# Mutating a nanobody against a putative exported protein from Enterobacteriaceae

Target, a putative exported protein from Enterobacteriaceae: MLNVQINSYDAKGNLVDALLLSSFFGYEDIVRFSDFVIQPDYTINIDNYVIYRYEEGEYGIPDKLIKNSIPQVYLKEKYQIENGRFKLMFRSEISRGEMSQGKSKIKN

Starting nanobody, numbered sequentially along the chain: QVQLVETGGGLVQPGGSLRLSCTASGFTFSSSLMTWYRQAPGKQRELVAVILPNSGNTNYTDSVRGRFTISRDNTKNMVYLQMNSLKPEDTAVYYCNVNNTNSWGQGTQVTVSS

Backbone model:
């Protein structure tokens, strides 16, 4: 697992808040990773991706291997820094069923 | 159908540099997560570096951070690993990987020895 985190500290050096900006997690049937962009106004956009290795079978049991599986966005978040804290301003989540219908693209 | 070919390995002195290349085919390269792994004799294959498909943001395991640089060229379907300040503990077979598939190339041997 690989992570990138941004921390906020007060004037005495105490941790006030933390935000996970990017992560990479690989498991046998799924990969999850996140990516970020810090805008010039210091808003932080985080896109969360999933790569499924197997099609979903009966009762959620993995079925056959997906050829050429690609990353799909399942969660988009936007944060703003307020008083040293990372405030969630926007969150849009896409379920696996909606991804199958081509809804993994989120409007900017 | 995914094919991965690693090149650029060799024998190098401590403190030296090597640039590894990975040619990948059988998938849409520009939208793929690309990684480098390495495996030393008697050890498990370990993650070295990752480069994300859209942003191009990178990350590294702590033992190589600041010494290795992963990069990609979407026009050539190539991934690179620039390895600087090489140490004996970097001796391993290096593999690239796409989207964490269970499809591996032959790898390329890197040996750091005086």
């Amino acid at each position: 697992m690989l992570n990138v985190q941004i921390n906020s500290y007060d004037a005495k050096g105490n941790l006030v808040d933390a935000l996970l900006l990017s992560s990479f997690f690989g498991y046998e049937d799924i990969v999850r990773f996140s990516d970020f962009v810090i805008q010039p106004d210091y808003t932080i956009n985080i896109d969360n991706y999933v790569i499924y290795r197997y099609e979903e079978g009966e009762y959620g049991i993995p079925d056959k291997l997906i050829k050429n599986s690609i990353p799909q966005v399942y969660l988009k978040e936007k944060y703003q820094i307020e008083n040293g804290r990372f405030k969630l301003m926007f969150r849009s989540e896409i379920s696996r069923g909606e991804m199958s219908q081509g809804k993994s693209k989120i409007k900017n | 159908q995914v094919q991965l070919v690693e090149t650029g390995g060799g024998l190098v002195q401590p403190g030296g540099s090597l640039r590894l290349s990975c040619t990948a085919s059988g998938f849409t390269f520009s939208s793929s997560l690309m990684t480098w792994y390495r495996q030393a004799p008697g050890k498990q294959r370990e993650l070295v570096a990752v480069i994300l498909p859209n942003s191009g943001n990178t990350n590294y395991t702590d033992s190589v951070r600041g010494r290795f640089t992963i990069s990609r060229d979407n026009t050539k379907n190539m991934v690179y690993l620039q390895m600087n300040s090489l140490k004996p503990e970097d001796t391993a077979v290096y593999y690239c990987n796409v989207n964490n598939t269970n499809s591996w190339g032959q790898g390329t041997q890197v040996t750091v020895s005086s």

All structures and binding effects here are predicted by computation, and none is an experimental measurement.

## Round 1: V50S, N54I, S55N and N99F

Problem: What do V50S, N54I and S55N in CDR2, with N99F in CDR3, do to the starting design?

Solution: The variant is predicted to bind far worse. Originally, the binder's Asn54 and Ser55 hydrogen-bond to target Tyr49 and Asp35, Val50 grazes Leu2 and Phe24, and Asn99 rests against Ile51 and Pro71 while bonding to the Ser69 backbone. The variant cannot be placed reliably on the target, and this round singles out no culprit.

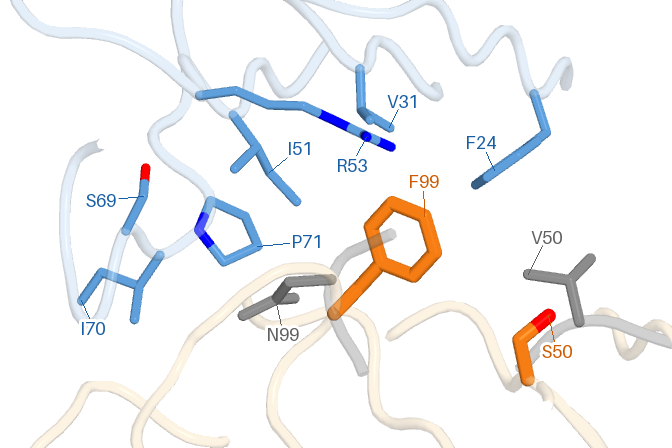
N99F and V50S near target Phe24, Ile51, Ser69 and Pro71, with old side chains gray, new ones orange and target residues blue. Each close-up shows one of several predicted models, with close polar atoms joined by dashes; a bond that most other predictions lack is treated as absent in the text.

## Round 2: L33W

Problem: How does L33W, in CDR1, compare with the starting design?

Solution: It is strongly disfavored by the calculation. The binder's Leu33 lies against target Phe24 and Phe33, whereas tryptophan yields no dependable model of the complex. Both side chains are hydrophobic, so the likely trouble is size: the rigid indole may not fit beside these rings.

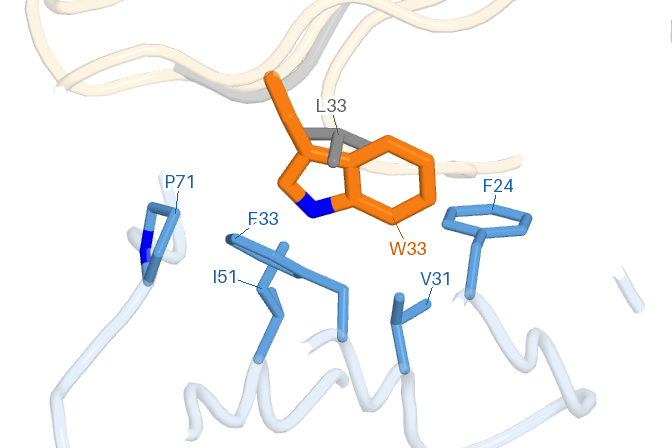
L33W overlaid on the earlier pose, near target Phe24, Phe33 and Ile51.

## Round 3: P53M and N102L

Problem: What follows from pairing P53M in CDR2 with N102L in CDR3?

Solution: The pair is expected to enhance affinity and becomes the best design so far. Where the binder's Asn102 only brushes target Arg53, Leu102 packs against Arg53 and Leu65. Binder Asn100 also gains a hydrogen bond to Arg53. Meanwhile, Met53 gives up proline's contact with target Phe33, and binder Asn54 loses its bond to Tyr49. Leucine plausibly suits the nonpolar stem of arginine and the nearby leucine, but neither mutation is tested alone.

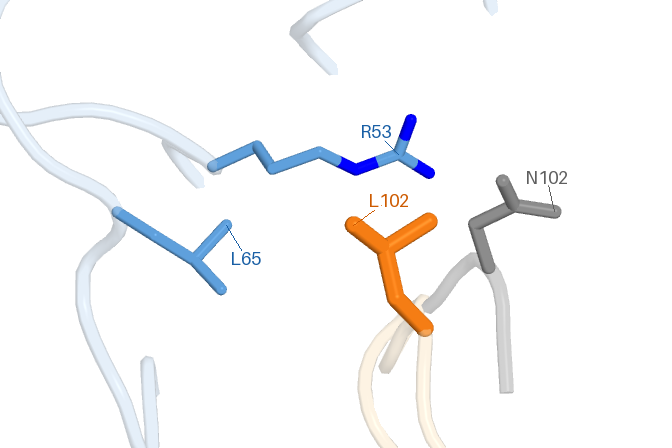
N102L beside target Arg53 and Leu65.

## Round 4: N59I

Problem: With P53M and N102L carried forward, what does N59I do in CDR2?

Solution: This variant is a poorer predicted binder. The binder's Asn59 touches target Leu2 and hydrogen-bonds to the Asn3 backbone. Isoleucine instead meets Met1, Phe24 and Phe33 in a shifted pose, which loses the contact of binder Val50 with Leu2 and the bond from binder Asn100 to Arg53. The new hydrophobic contacts apparently do not repay the lost anchoring.

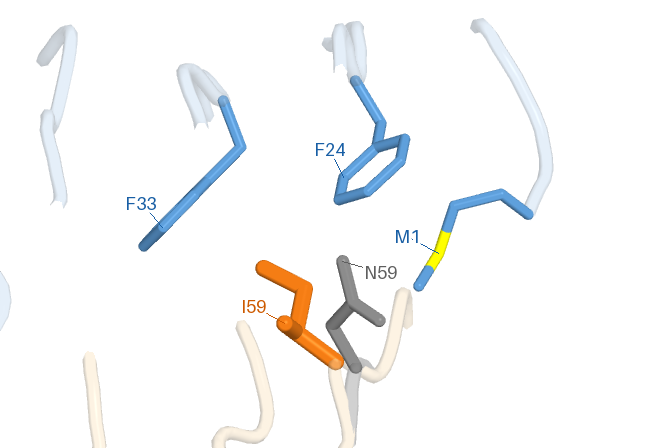
N59I near target Met1, Phe24 and Phe33, with the old binder overlaid on the new pose.

## Round 5: N99F

Problem: How does N99F fare alone in the best design so far?

Solution: It is expected to reduce affinity sharply. The binder's Asn99 sits against target Ile51 and Pro71, and with phenylalanine no convincing complex emerges. Although those neighbors are nonpolar, the space probably cannot take a ring. This mutation could by itself explain round 1.

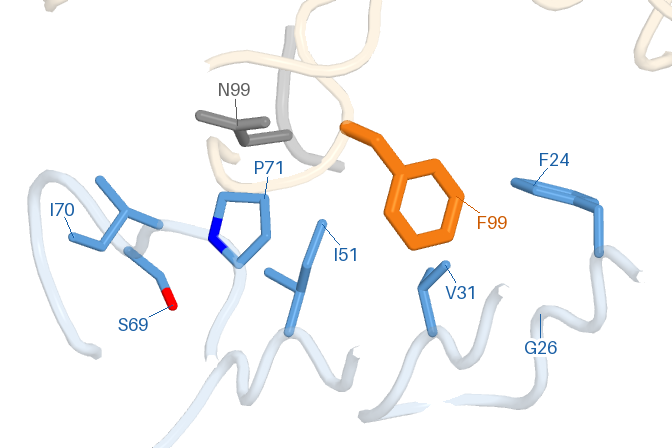
N99F overlaid on the earlier pose, near target Val31, Ile51 and Pro71.

## Round 6: L33H and L102P

Problem: What happens with L33H in CDR1 and L102P in CDR3?

Solution: The calculation disfavors them heavily. The binder's Leu33 contacts target Phe24, Phe33 and Ile51, and Leu102 contacts Arg53 and Leu65, but the variant has no reliable placement. Histidine brings polarity to an oily patch and proline constrains the backbone, so either could be responsible.

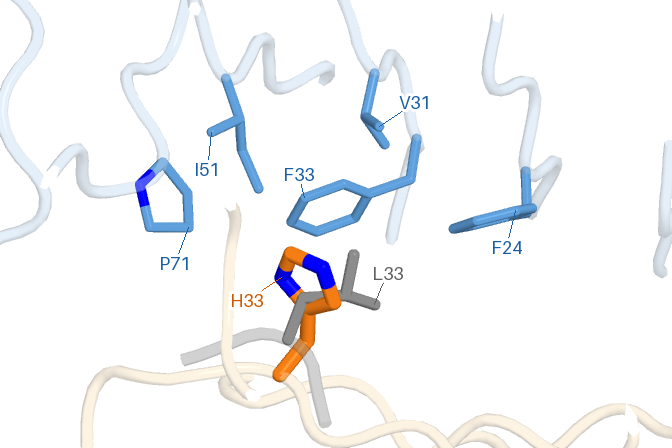
L33H overlaid on the earlier pose, near target Phe24, Phe33 and Ile51.

## Round 7: L33F, L52F, N57G and L102D

Problem: What is the combined effect of L33F, L52F, N57G and L102D, spread over all three CDRs?

Solution: The result is a much poorer predicted binder, with no trustworthy pose. Phenylalanines replace both binder leucines that touch target Phe33. Glycine removes the Asn57 side chain, which bonds to target Asp35 and the Phe36 backbone, and aspartate puts a charge where Leu102 meets target Arg53 and Leu65. Crowding and lost contacts may both contribute.

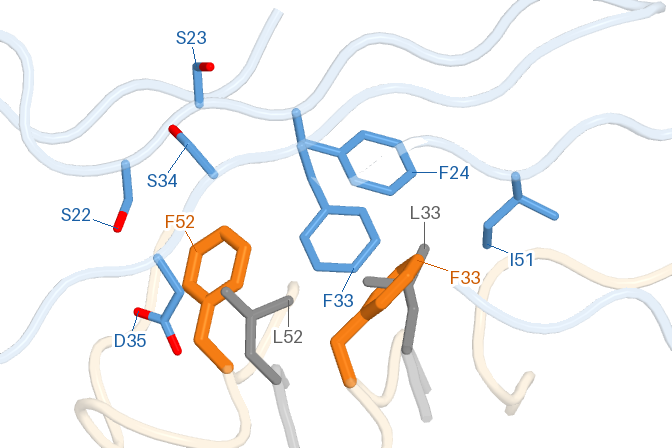
L33F and L52F near target Phe24, Phe33, Asp35 and Ile51.

## Round 8: S55M and L102F

Problem: How do S55M in CDR2 and L102F in CDR3 affect the design?

Solution: Predicted binding is far worse, and the complex cannot be modelled with confidence. Methionine lacks the hydroxyl with which the binder's Ser55 can bond to target Asp35. Phenylalanine is bulkier than Leu102 and may sit awkwardly against target Arg53 and Leu65. Their effects cannot be separated.

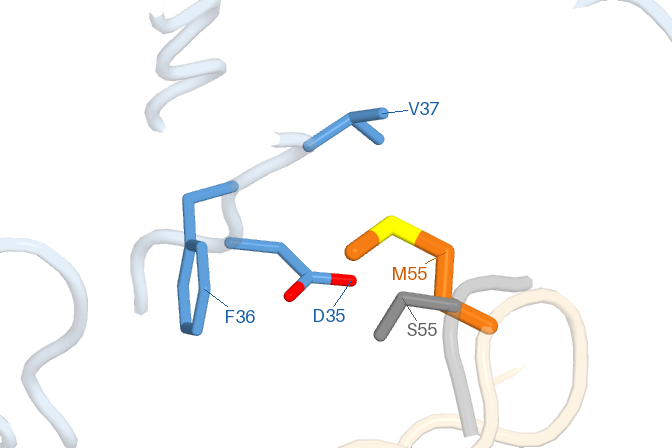
S55M overlaid on the earlier pose, near target Asp35, Phe36 and Val37.

## Round 9: S31I, L52F, N54R and N57Y

Problem: What comes of S31I in CDR1 together with L52F, N54R and N57Y in CDR2?

Solution: The set is predicted to bind worse. The binder's Arg54, replacing a largely idle asparagine, contacts target Asp35 and Val37 and forms a salt bridge with Asp47. Binder Phe52 adds contact with Ser22. However, Tyr57 trades asparagine's hydrogen bonds for packing on target Val4 and Phe36, and Ile31 loses serine's contact with Ile106.

The pose also moves, separating binder Leu33 from Ile51 and Val50 from Phe24, and breaking the Asn100 side-chain bond to Arg53. These losses seem to outweigh the local gains.

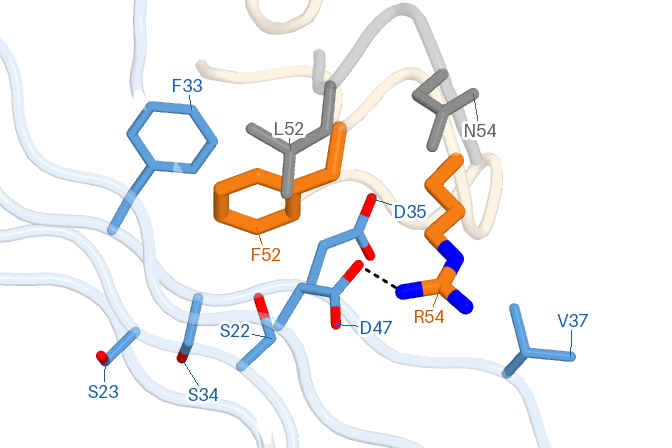
L52F and N54R near target Ser22, Phe33, Asp35, Val37 and Asp47.

## Round 10: S30G, L33F, N59E and L102F

Problem: How does the design respond to S30G, L33F, N59E and L102F?

Solution: A large drop in affinity is expected, and no dependable pose remains. The binder's Ser30 only skims target Asn108, but the other positions are more engaged: Leu33 with Phe24, Phe33 and Ile51, Asn59 with Leu2 and the Asn3 backbone, and Leu102 with Arg53 and Leu65. Added bulk at either leucine could be costly, as could glutamate's inability to donate a hydrogen bond.

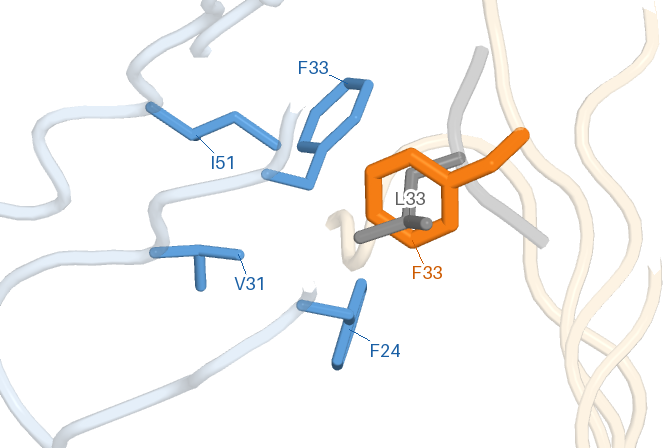
L33F near target Phe24, Val31, Phe33 and Ile51.

## Round 11: N57S

Problem: What does shortening a CDR2 side chain through N57S do?

Solution: It gives a better predicted binder, now the best design so far. The binder's Asn57 bonds to target Asp35 and the Phe36 backbone, while serine only lightly touches Leu2, Val4, Ser22 and Phe36. The gains lie nearby: binder Leu52 reaches Leu2, and Met53 contacts Phe33 and bonds through its backbone to Asp35. Binder Leu47 and Val50 lose some packing. The smaller residue may let CDR2 settle more comfortably against the target's strands.

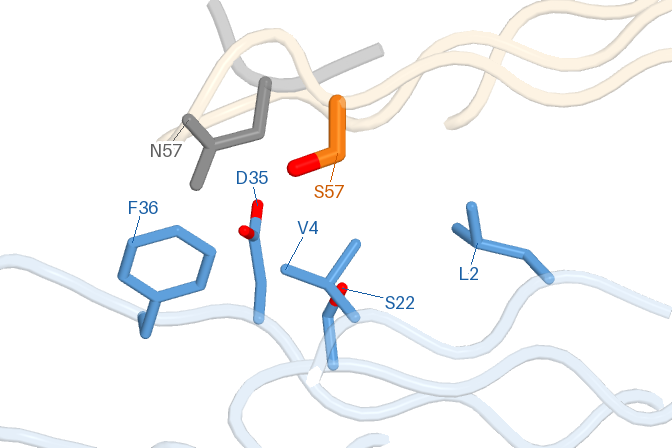
N57S near target Leu2, Ser22, Asp35 and Phe36.

## Round 12: N54K

Problem: With Ser57 in place, what does N54K do in CDR2?

Solution: Here it is predicted to bind worse. The binder's Asn54 packs against target Asp35, bonds to it through the backbone and also bonds to Tyr49. Lysine makes no lasting contact, and neighboring Met53 loses its hold on target Phe33, Asp35 and Tyr49. This part of the loop appears to disengage.

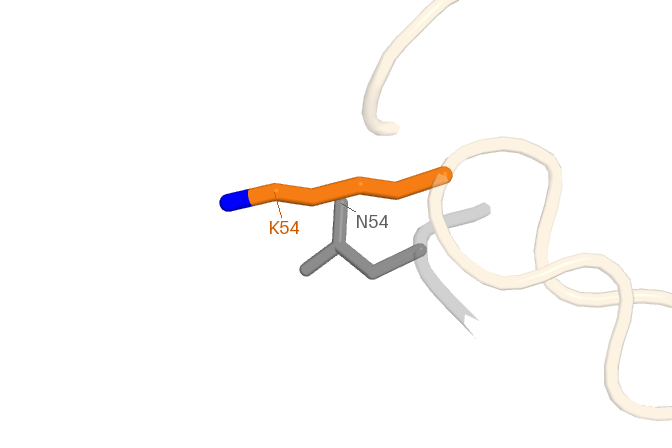
N54K with the old binder overlaid on the new pose and no target residue close enough to draw.

## Round 13: S31E, M53P, N100W and T101S

Problem: What results from S31E, the reversion M53P, and N100W and T101S in CDR3?

Solution: The calculation favors this set, which becomes the best design so far. The binder's Trp100 retains asparagine's contact with target Val31, a bond to the Glu28 backbone and its own backbone bond to Arg53. It loses the side-chain bond to Arg53 but adds packing on Phe24, Gly26 and Arg53.

Binder Pro53 touches only Phe33, giving up methionine's other contacts, while Glu31 and Ser101 remain marginal. Elsewhere, binder Leu33 gains Val31, Ser57 contacts Leu2 and bonds to Ser22, and Leu102 loses Leu65. The broad indole is a plausible source of the gain, though no variant isolates it.

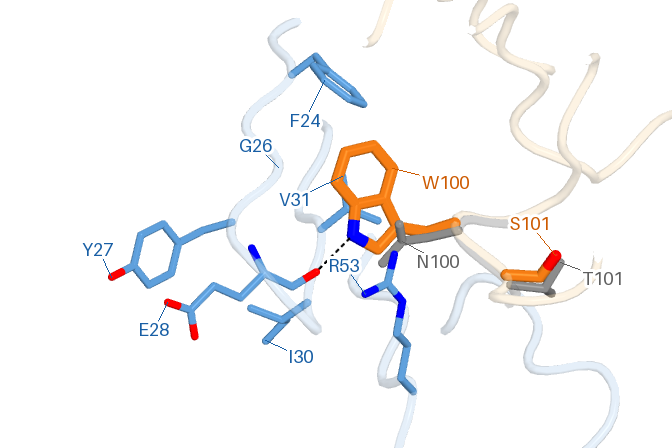
N100W and T101S near target Phe24, Gly26, Glu28, Val31 and Arg53.

## Round 14: N54K

Problem: What does N54K do in the design carrying Pro53 and Trp100?

Solution: This time it is expected to enhance affinity, and it is carried forward. The binder's Lys54 gives up asparagine's bond to target Tyr49, but keeps the backbone bond and packing with Asp35 and extends to Val37. Binder Trp100 gains a bond to the Tyr27 backbone. Positive charge may suit the acidic Asp35, although no salt bridge appears. The contrast with round 12 suggests that context matters, perhaps because Pro53 holds the loop in place.

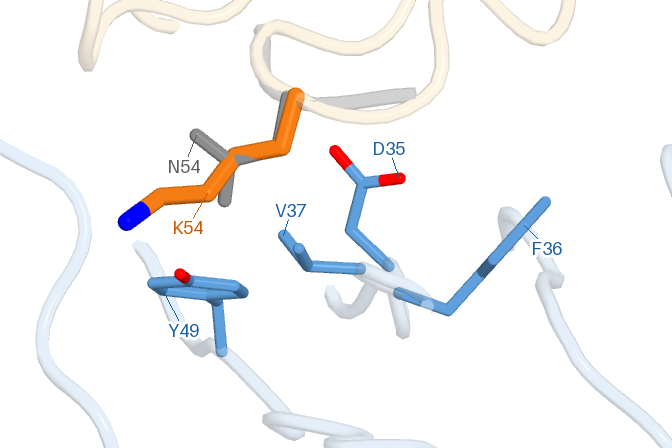
N54K near target Asp35, Val37 and Tyr49.

## Round 15: L52K

Problem: With Lys54 retained, how does L52K fare in the same loop?

Solution: It is disfavored by the calculation. The binder's Leu52 packs against target Leu2, Phe33 and Asp35. Lysine exchanges Leu2 for Phe24 and adds hydrogen bonds to Ser22 and the Ser23 backbone, while binder Ser57 and Asn59 also lose their packing on Leu2. The new bonds may not cover the cost of burying a charge beside aromatic rings.

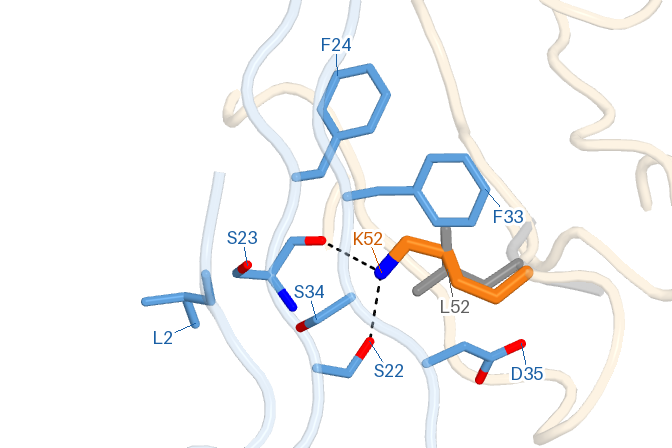
L52K near target Leu2, Ser22, Ser23, Phe24 and Phe33.

## Round 16: V50P and S101D

Problem: What do V50P in CDR2 and S101D in CDR3 change?

Solution: Predicted binding stays about the same, and the pair is not kept. The binder's Pro50 contacts target Phe24 as valine does, and Asp101, like serine, only grazes Arg53. Binder Asn59 adds contact with Met1. The negative charge seems too peripheral to exploit the arginine.

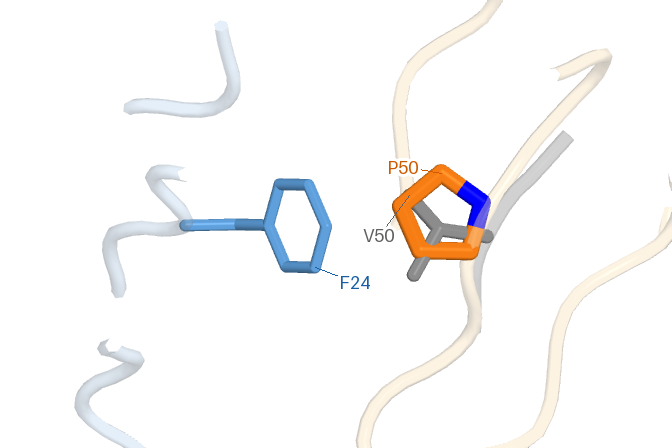
V50P beside target Phe24.

## Round 17: E31L

Problem: What is the effect of E31L in CDR1?

Solution: The calculation is essentially indifferent, so Glu31 stays. Either side chain at this binder position just skims target Pro71, which probably explains why swapping charge for hydrophobicity matters little. Binder Trp100 loses its bond to the Tyr27 backbone without evident cost.

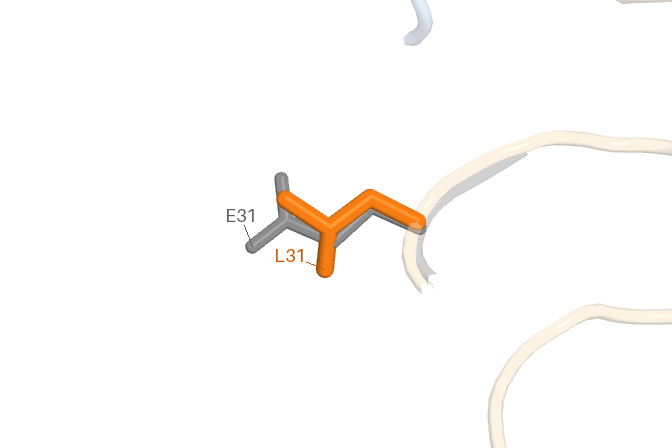
E31L, with no target residue close enough to draw.

## Round 18: N99G and L102E

Problem: How do N99G and L102E, both in CDR3, affect the design?

Solution: The pair is predicted to bind far worse and has no credible placement. Glycine removes the binder side chain that rests on target Ile51 and Pro71, and may loosen the loop. Glutamate could in principle pair with target Arg53, but it replaces a leucine packed against Arg53 and Leu65. Either change could account for the loss.

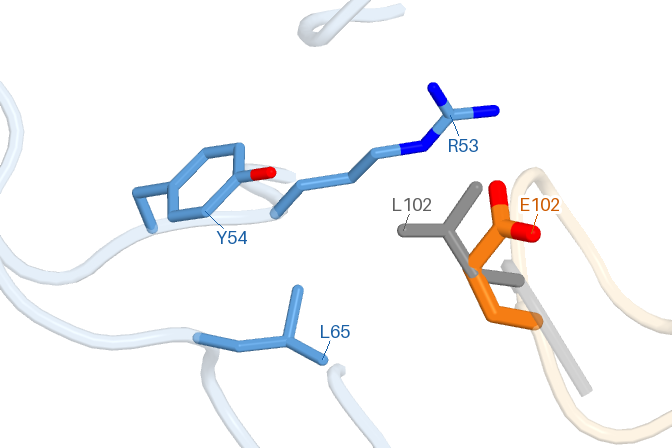
L102E overlaid on the earlier pose, near target Arg53, Tyr54 and Leu65.

## The resulting design

The best design overall comes from round 14 and carries S31E, N54K, N57S, N100W, T101S and N102L. It is predicted to bind far better than the start, with a confidently modelled interface.

Its sequence is: QVQLVETGGGLVQPGGSLRLSCTASGFTFSESLMTWYRQAPGKQRELVAVILPKSGSTNYTDSVRGRFTISRDNTKNMVYLQMNSLKPEDTAVYYCNVNWSLSWGQGTQVTVSS

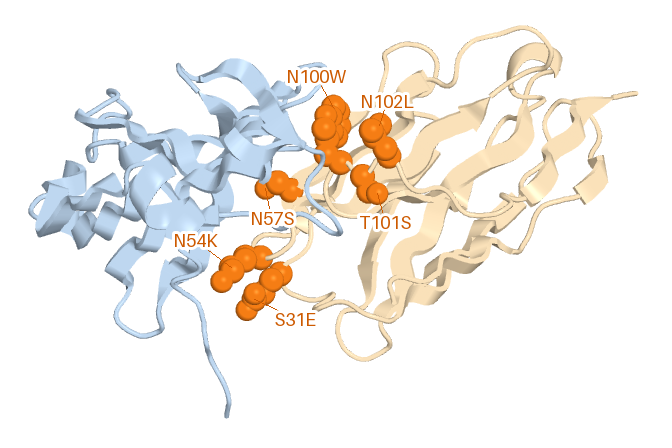
The whole final complex, with the target pale blue, the binder pale orange and side chains that differ from the start as orange spheres.

## What this target wants from a binder

The predictions favor hydrophobic side chains of the right size on the target's strands. Binder Leu33 and Leu52 cover the patch around target Phe33, and Trp100 spreads across Phe24, Val31 and Arg53. Beside it in CDR3, compact Asn99 fits against target Ile51 and Pro71, and Leu102 against Arg53 and Leu65.

In CDR2, the predictions favor polar anchors: binder Ser55 bonding to target Asp35, a small Ser57 to Ser22, and Asn59 to the backbone at the target's N-terminus. Lys54 is favored beside Asp35 and Val37, but only in the later design that includes Pro53. Binder positions 31 and 101 appear tolerant.

The clearest things to avoid in the binder are tryptophan at 33, phenylalanine at 99, lysine at 52 and isoleucine at 59, each disfavored on its own. Every replacement of Leu102 also accompanies a large predicted loss, though always alongside other mutations.